Self-test: a two-helix binder against a DNA adenine methyltransferase

The target is a site-specific DNA-methyltransferase (adenine-specific) from Flavobacteriales, an enzyme that adds methyl groups to adenines in DNA; the stretch shown may be one domain of it.

Target sequence: MSADEIANKLWNLCNVLRDDGVTYHQYLNELTYILFLKLSEVKDFENHIPEEYRWRGFVEEHDNNEAFERYKKFLVSISGVTSSPSIKEIYNNASTSLRKPVNFNTLVQSIEKLDWYEENDRDVMGDIYESY

Starting binder, 78 residues: DPDLLEEALSLFVRILARLIRLFKEFFANNPNDEDDEDEYRREDDDEAREFMDEKIERIKRQLREIRREREERRRRRR

The two are predicted to dock like this:
């Protein structure tokens, strides 16, 4: 699945989850935090994410309250423990706008169900988007 | 390790850039569609769009720096 197809599906997911009283821009910002956790798994970059906050742990945690509390702890702590300037930039002053643990779980499970491994990543296309 | 980060950030930027474009197109076609009585939210939405644009630009700068360092490392590796 291409990056454009993934983005379209994530956009539709935002529309479905509007019942939490969260604005579109709050969902977009929330997606930046959650999406990067998934991408760290997809690209084998998880060694820079503390083991307790890695993507699989969220996918496999069926206690929604536990998963959501762990996510909130992750957002508060990651900028202080990482040496990566890019990770610090992504999670700078991060906090969640979500209110319902079930909606966090819905985001996690819906992102996991996407096809992240289809087709080449098209490194050339990455350069094109940088000019955006 | 820097190569893996570069790949993750590249995909991240592509997805976010498309999402931000979809968001901008939606509000260009449907201004105040959700709530006409919340005119105060228009200012918040503009600030949020600027925040997201600034965030992605900062991440793009990080990506360019990583690529520059990778290219310099390859030239010196011989």
């Amino acid at each position: 699945m291409s990056a454009d197809e993934i983005a379209n599906k994530l956009w539709n997911l935002c529309n479905v989850l509007r019942d939490d009283g969260v604005t579109y821009h709050q969902y977009l910002n929330e997606l930046t935090y959650i999406l990067f956790l998934k991408l760290s798994e997809v690209k084998d970059f998880e060694n820079h994410i503390p083991e307790e906050y890695r993507w699989r742990g969220f996918v496999e945690e069926h206690d929604n309250n536990e998963a959501f509390e762990r996510y909130k702890k992750f957002l508060v702590s990651i900028s202080g423990v990482t040496s990566s300037p890019s990770i610090k930039e992504i999670y700078n002053n991060a906090s969640t706008s979500l209110r319902k643990p079930v909606n966090f779980n819905t985001l996690v499970q819906s992102i996991e169900k996407l096809d992240w491994y289809e087709e080449n990543d098209r490194d050339v296309m990455g350069d094109i988007y940088e000019s955006y | 390790d820097p190569d893996l980060l570069e790949e993750a950030l590249s995909l991240f930027v592509r997805i976010l850039a498309r999402l931000i474009r979809l968001f901008k197109e939606f509000f260009a076609n449907n201004p105040n569609d959700e709530d006409d009585e919340d005119e105060y939210r228009r200012e918040d939405d503009d600030e949020a769009r600027e925040f997201m644009d600034e965030k992605i630009e900062r991440i793009k700068r990080q990506l360019r720096e990583i690529r520059r360092e990778r290219e310099e490392r390859r030239r010196r590796r011989r």

The structures and binding verdicts here are all computed; none has been measured. In the modelled complex, two binder helices lie against several target helices. The target offers a greasy surface built from residues such as Ile6, Ala7, Leu10, Trp11, Leu28, Leu35, Phe36, Leu39 and Ile90. Around it sit polar and charged residues, among them Asp4, His25, Asn29, Lys43, Ser86 and Glu89. Binder helix 1 supplies most of the greasy contacts, while helix 2 mixes packing with hydrogen bonds and salt bridges. Each variant below is compared with the running best, which at first is the starting binder.

Binder Ile59, on helix 2, packs on target Ile90. I'd welcome your opinion on whether Ile59Met pushes the affinity of the binder up or down.

Prediction: Down. Met59 still packs on target Ile90 and adds Glu89, but nearby binder residues lose ground: Lys55 no longer packs on Ile90, nor Gln62 on Pro85. Perhaps the longer, more flexible side chain disturbs its neighbours. The starting binder remains the running best.

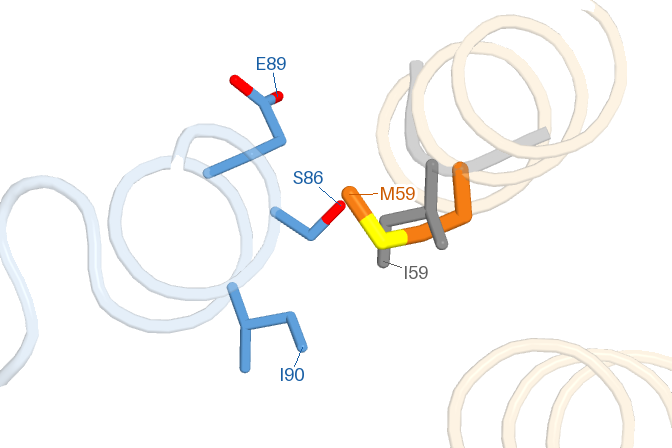
Close-up of Ile59Met with target residues Ser86, Glu89 and Ile90; the old side chain is gray, the new one orange and the target's residues blue. Only one of the repeated predictions is pictured each time, with dashes for its possible hydrogen bonds; the text counts only contacts that most of the models share.

Binder Phe26, near the end of helix 1, packs on target Trp11 and Tyr24. Categorise Phe26Tyr: affinity-enhancing, affinity-reducing, or affinity-neutral.

Prediction: Affinity-neutral. Tyr26 packs on the same two target residues. The swap keeps the aromatic ring, which probably matters more here than the added hydroxyl. The running best is unchanged.

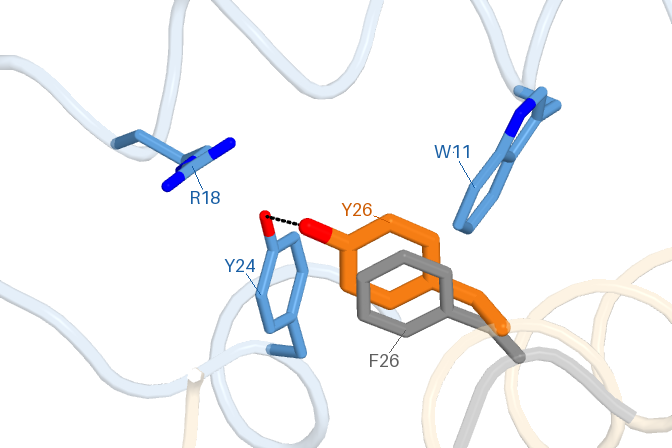
Close-up of Phe26Tyr with target residues Trp11, Arg18 and Tyr24.

Binder Glu34 sits in the loop between the helices and has no steady contact with the target. Glu34Phe: keep or toss, binding-wise?

Prediction: Either. Binding is about the same. Phe34 now packs on target Arg18, yet that extra contact brings no predicted gain, and the contacts don't say why. The running best stays as it was.

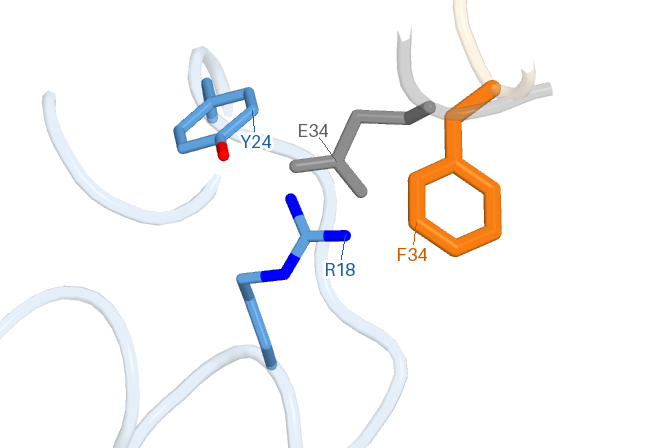
Close-up of Glu34Phe with target residues Arg18 and Tyr24.

Binder Phe51, on helix 2, only grazes target Asn29. Answer with up, down, or flat: how does the Phe51Asn variant affect binding?

Prediction: Flat. Asn51 makes no steady contact with the target. Since Phe51 had so little contact to lose, the result is unsurprising. The starting binder is still the running best.

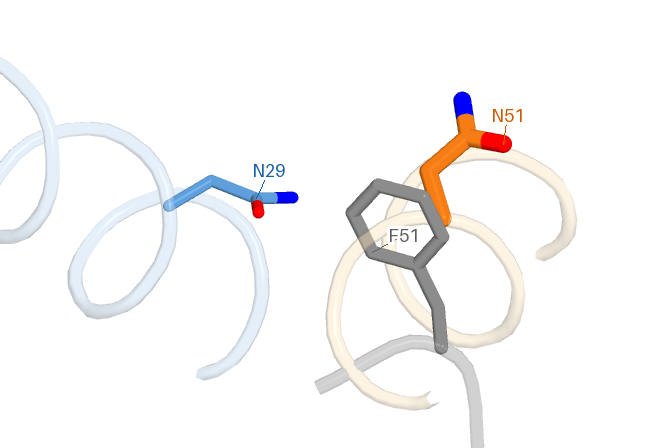
Close-up of Phe51Asn with target residue Asn29.

Binder Lys60, also on helix 2, has no steady contact with the target. Should Lys60Arg be avoided?

Prediction: Not necessarily; it's neutral. Arg60 finds no steady contact either, and the swap preserves the positive charge, so little has likely changed. The running best holds.

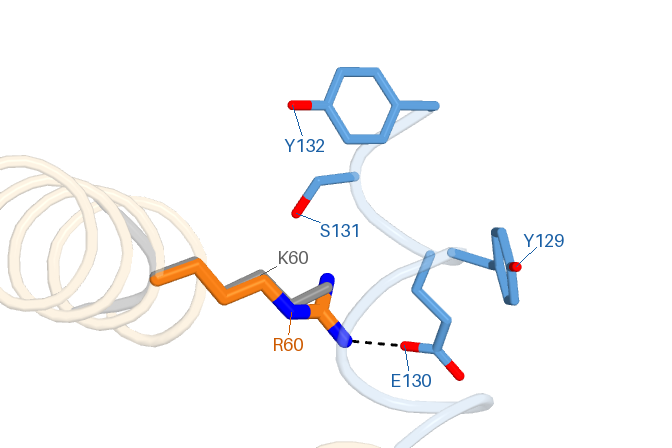
Close-up of Lys60Arg with target residues Tyr129, Glu130, Ser131 and Tyr132.

Binder Leu63, further along helix 2, touches nothing steadily on the target. I'd welcome your opinion on whether Leu63Pro pushes the affinity of the binder up or down.

Prediction: Down, and by a large margin. The model can no longer place this part of the complex with confidence. Proline disrupts the hydrogen bonding inside a helix, so the likely damage is to helix 2 itself rather than to any contact at position 63. The running best is untouched.

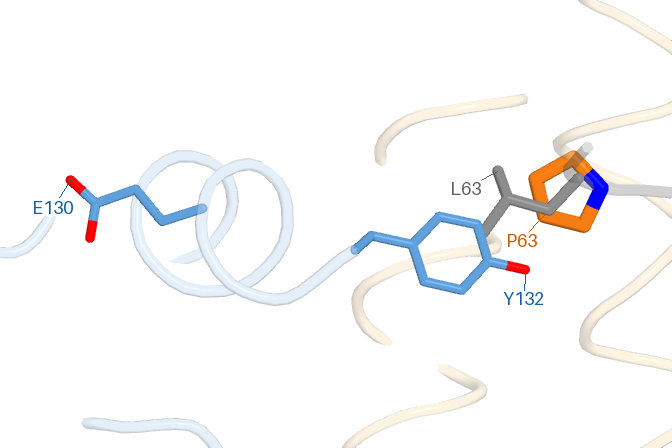
Close-up of Leu63Pro with target residues Glu130 and Tyr132.

Binder Ala8, early in helix 1, packs only on target Lys43. Categorise Ala8Leu: affinity-enhancing, affinity-reducing, or affinity-neutral.

Prediction: Affinity-enhancing, and strongly so. Leu8 packs on target Phe36, Leu39, Ser40, Lys43 and Phe45. Elsewhere, binder Glu7 gains a salt bridge with Lys43, Asp45 a hydrogen bond to the backbone of His25, and Ala48 packing on Gln26; Leu9 stops packing on Ser86 and Gln62 on Pro85. The likely reason is size: a larger greasy side chain covers more of a largely greasy patch. Ala8Leu is carried forward as the new running best.

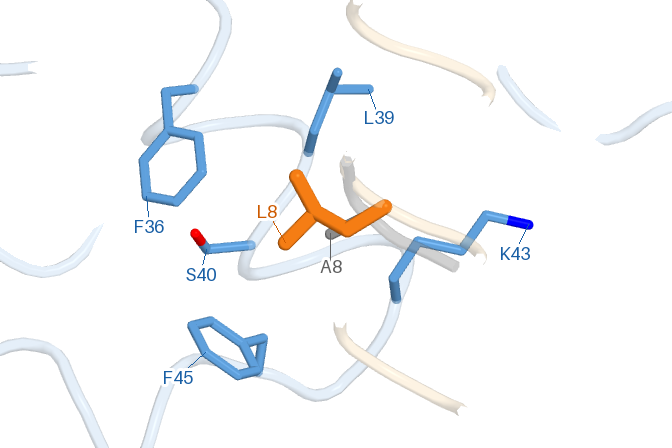
Close-up of Ala8Leu with target residues Phe36, Leu39, Ser40, Lys43 and Phe45.

Binder Arg18, in the middle of helix 1, packs on target Asp4 and Ala7. Arg18Lys: keep or toss, binding-wise?

Prediction: Either. Binding is about the same. Lys18 packs on the same two target residues, though binder Arg14 stops packing on Ala3. Both side chains are long and positively charged, which probably suits the spot beside Asp4 equally well. The Ala8Leu binder stays the running best.

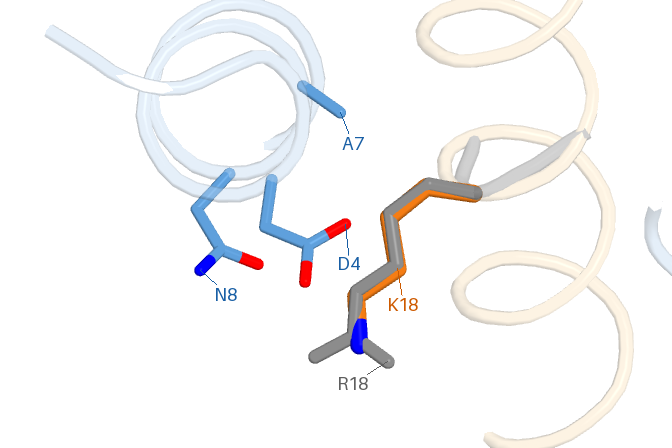
Close-up of Arg18Lys with target residues Asp4, Ala7 and Asn8.

Binder Leu22, on helix 1, packs on target Asn8 and Trp11. Answer with up, down, or flat: how does the Leu22Glu variant affect binding?

Prediction: Down. Glu22 keeps Trp11 but loses Asn8. Binder Phe23 and Phe27 both stop packing on His25, though Phe23 picks up Cys14, and Lys55 loses a hydrogen bond to the backbone of Glu89. A charged side chain is probably a poor partner for the greasy face of Trp11. The running best does not change.

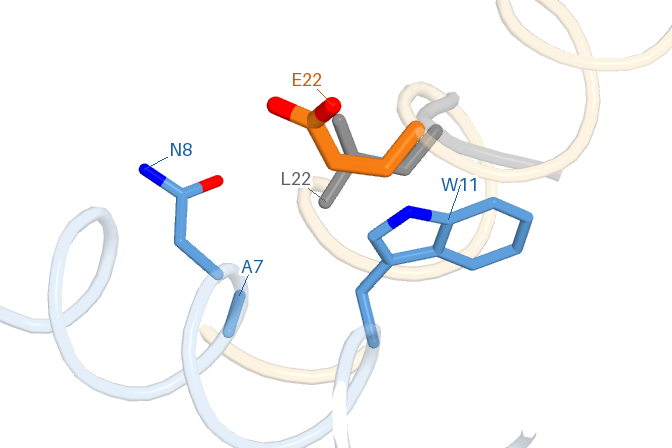
Close-up of Leu22Glu with target residues Ala7, Asn8 and Trp11.

Binder Phe23, next along helix 1, packs on target Trp11, Tyr24, His25 and Leu28. Should Phe23Val be avoided?

Prediction: No, it boosts binding. Val23 still packs on Trp11, His25 and Leu28 but gives up Tyr24, while binder Gln62, on the other helix, gains a hydrogen bond to the backbone of Ser86. The smaller side chain may simply fit better, but the contacts alone don't settle it. Phe23Val joins Ala8Leu in the running best.

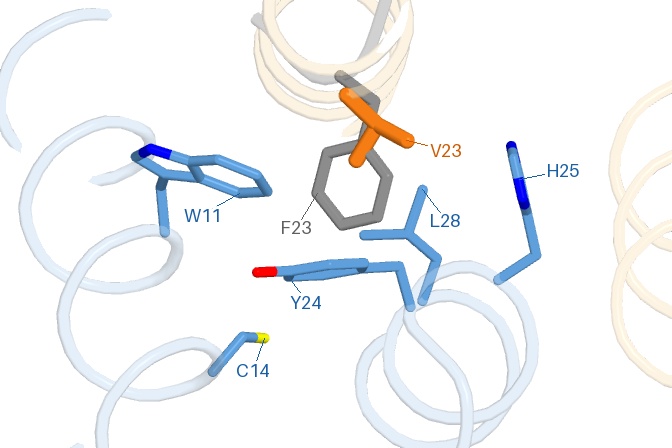
Close-up of Phe23Val with target residues Trp11, Cys14, Tyr24, His25 and Leu28.

Binder Leu11, on helix 1, packs on target Ala3 and Leu39. I'd welcome your opinion on whether Leu11Val pushes the affinity of the binder up or down.

Prediction: Neither direction, it seems. Val11 keeps Leu39 and loses Ala3. Binder Arg14 gains a salt bridge with Asp4, while Gln62 loses its packing on Ser86 and its hydrogen bond to that residue's backbone. These gains and losses may roughly cancel. The running best still carries Leu11.

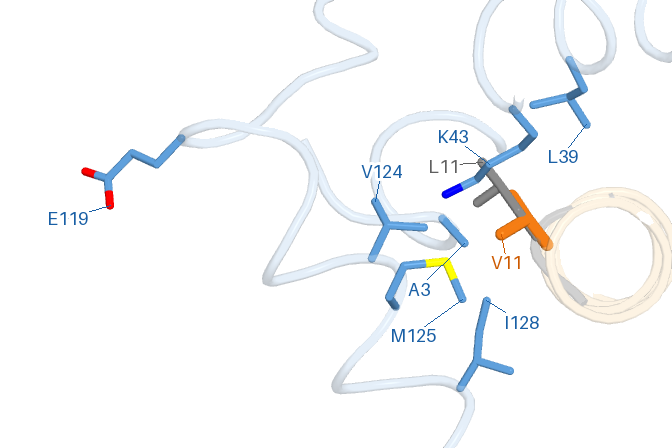
Close-up of Leu11Val with target residues Ala3, Leu39, Lys43, Glu119, Val124, Met125 and Ile128.

Binder Gln62, on helix 2, hydrogen-bonds to target Ser86 and to the backbones of Pro85 and Ser86, and packs on Ser86 and Glu89. Categorise Gln62Glu: affinity-enhancing, affinity-reducing, or affinity-neutral.

Prediction: Affinity-neutral. Glu62 packs on Pro85, Ser86 and Glu89, but the hydrogen bonds are gone and its negative charge sits close to that of Glu89. A penalty would seem natural, and the contacts don't explain its absence. The running best keeps Gln62.

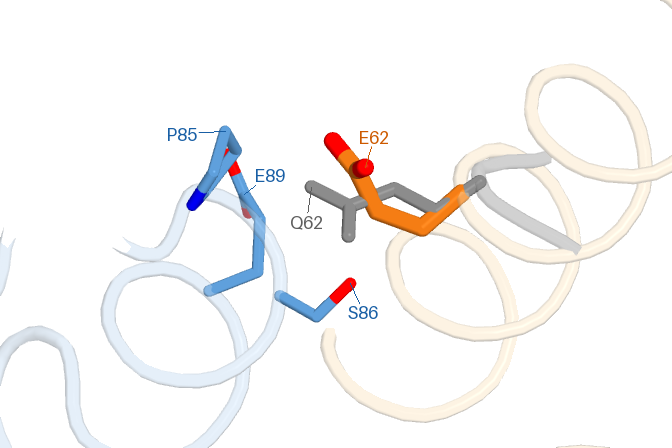
Close-up of Gln62Glu with target residues Pro85, Ser86 and Glu89.

Binder Asp44, at the start of helix 2, makes only a marginal contact with target Gln26. Asp44Phe: keep or toss, binding-wise?

Prediction: Toss; binding worsens. Phe44 has no steady contact with the target. Binder Lys55 gains a hydrogen bond to Asn29, but Leu11 stops packing on Ala3, and Val23 and Phe27 on His25. Replacing a small charged residue with a bulky greasy one may shift the pose slightly, though that is a guess. The running best retains Asp44.

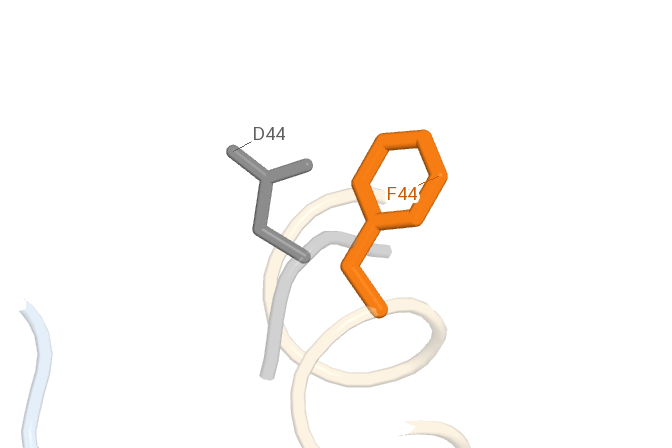
Close-up of Asp44Phe, with the old binder laid onto the new pose; no target residue is close enough to be drawn.

Back to binder Leu11, which packs on target Ala3 and Leu39. Answer with up, down, or flat: how does the Leu11Arg variant affect binding?

Prediction: Flat. Arg11 drops both old contacts and reaches other target residues: it forms a salt bridge with Glu119, hydrogen-bonds to the backbone of Trp116 and packs on both. It also lies close to Lys43, a like charge, and binder Glu7 loses its salt bridge and packing with that lysine. Binder Leu4 lets go of target Asp44, while Arg18 gains a salt bridge with Asp4 and Leu22 packs on Ala7. New charge pairing probably offsets the lost greasy contact. The running best is unchanged.

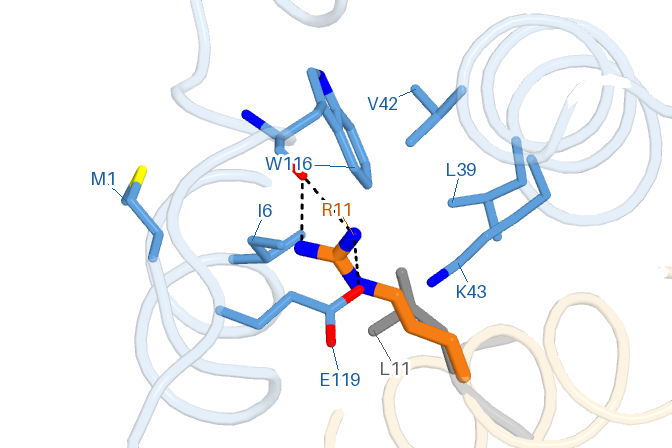
Close-up of Leu11Arg with target residues Met1, Ile6, Leu39, Val42, Lys43, Trp116 and Glu119.

Binder Leu22 also returns; in the running best it packs on target Trp11 alone. Should Leu22Asn be avoided?

Prediction: Not necessarily; it's neutral. Asn22 still packs on Trp11 and adds a hydrogen bond to Asn8. Being polar but uncharged, it may be easier to accommodate here than the glutamate tried earlier. Leu22 stays in the running best.

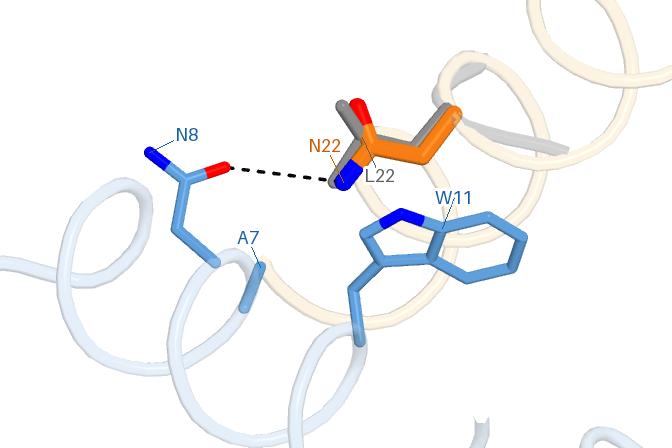
Close-up of Leu22Asn with target residues Ala7, Asn8 and Trp11.

Binder Glu7, early in helix 1, packs on target Lys43 and forms a salt bridge with it. I'd welcome your opinion on whether Glu7Asp pushes the affinity of the binder up or down.

Prediction: Neither direction, it seems. Asp7 still packs on Lys43, but the salt bridge is lost, as is binder Met52's packing on Asn29. Aspartate has the same charge on a shorter side chain, which may be why it falls short of the salt bridge. The running best goes through unaltered.

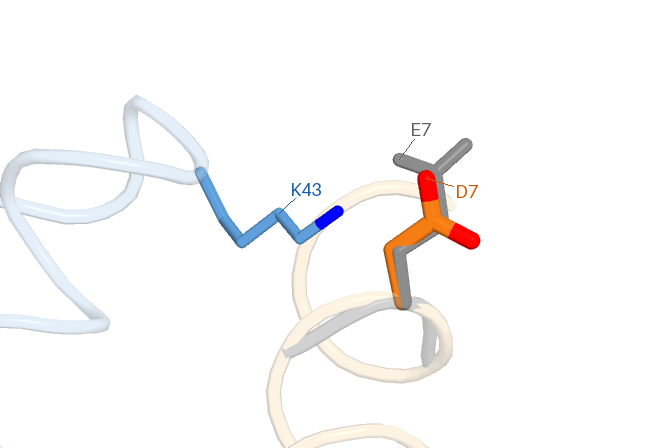
Close-up of Glu7Asp with target residue Lys43.

The overall best is therefore the starting binder with Ala8Leu/Phe23Val, predicted to bind far better than the start.

Final binder: DPDLLEELLSLFVRILARLIRLVKEFFANNPNDEDDEDEYRREDDDEAREFMDEKIERIKRQLREIRREREERRRRRR

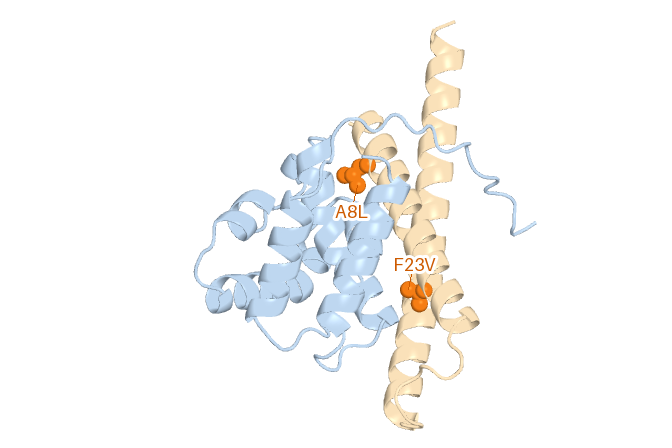
The whole final complex, with the target in pale blue, the binder in pale orange, and the side chains that differ from the start as orange spheres.

What does this target want from a binder? The predictions favor a greasy face on helix 1. Position 8 carries the clearest lesson: a leucine there covers the patch around target Phe36, Leu39 and Phe45 far better than an alanine. At position 23, valine is favored over phenylalanine beside Trp11, His25 and Leu28, so bigger is not always better. Position 26 accepts either Phe or Tyr against Trp11 and Tyr24. Position 22 tolerates Leu or Asn beside Trp11, but Glu is best avoided. Position 11 is permissive, with Leu, Val and Arg all predicted to be about equal.

Charge helps frame the site, but no single charged contact tested looks decisive. Arg or Lys suits position 18 near target Asp4, and position 7 keeps its predicted binding with Asp even without the salt bridge to Lys43. On helix 2, isoleucine is preferred over methionine at position 59 against Ile90, while position 62 accepts Gln or Glu. Residues with little or no target contact still deserve care: swaps at 34, 51 and 60 change little, but phenylalanine at 44 is predicted to hurt, and proline at 63 to hurt badly. Above all, keep helix 2 intact.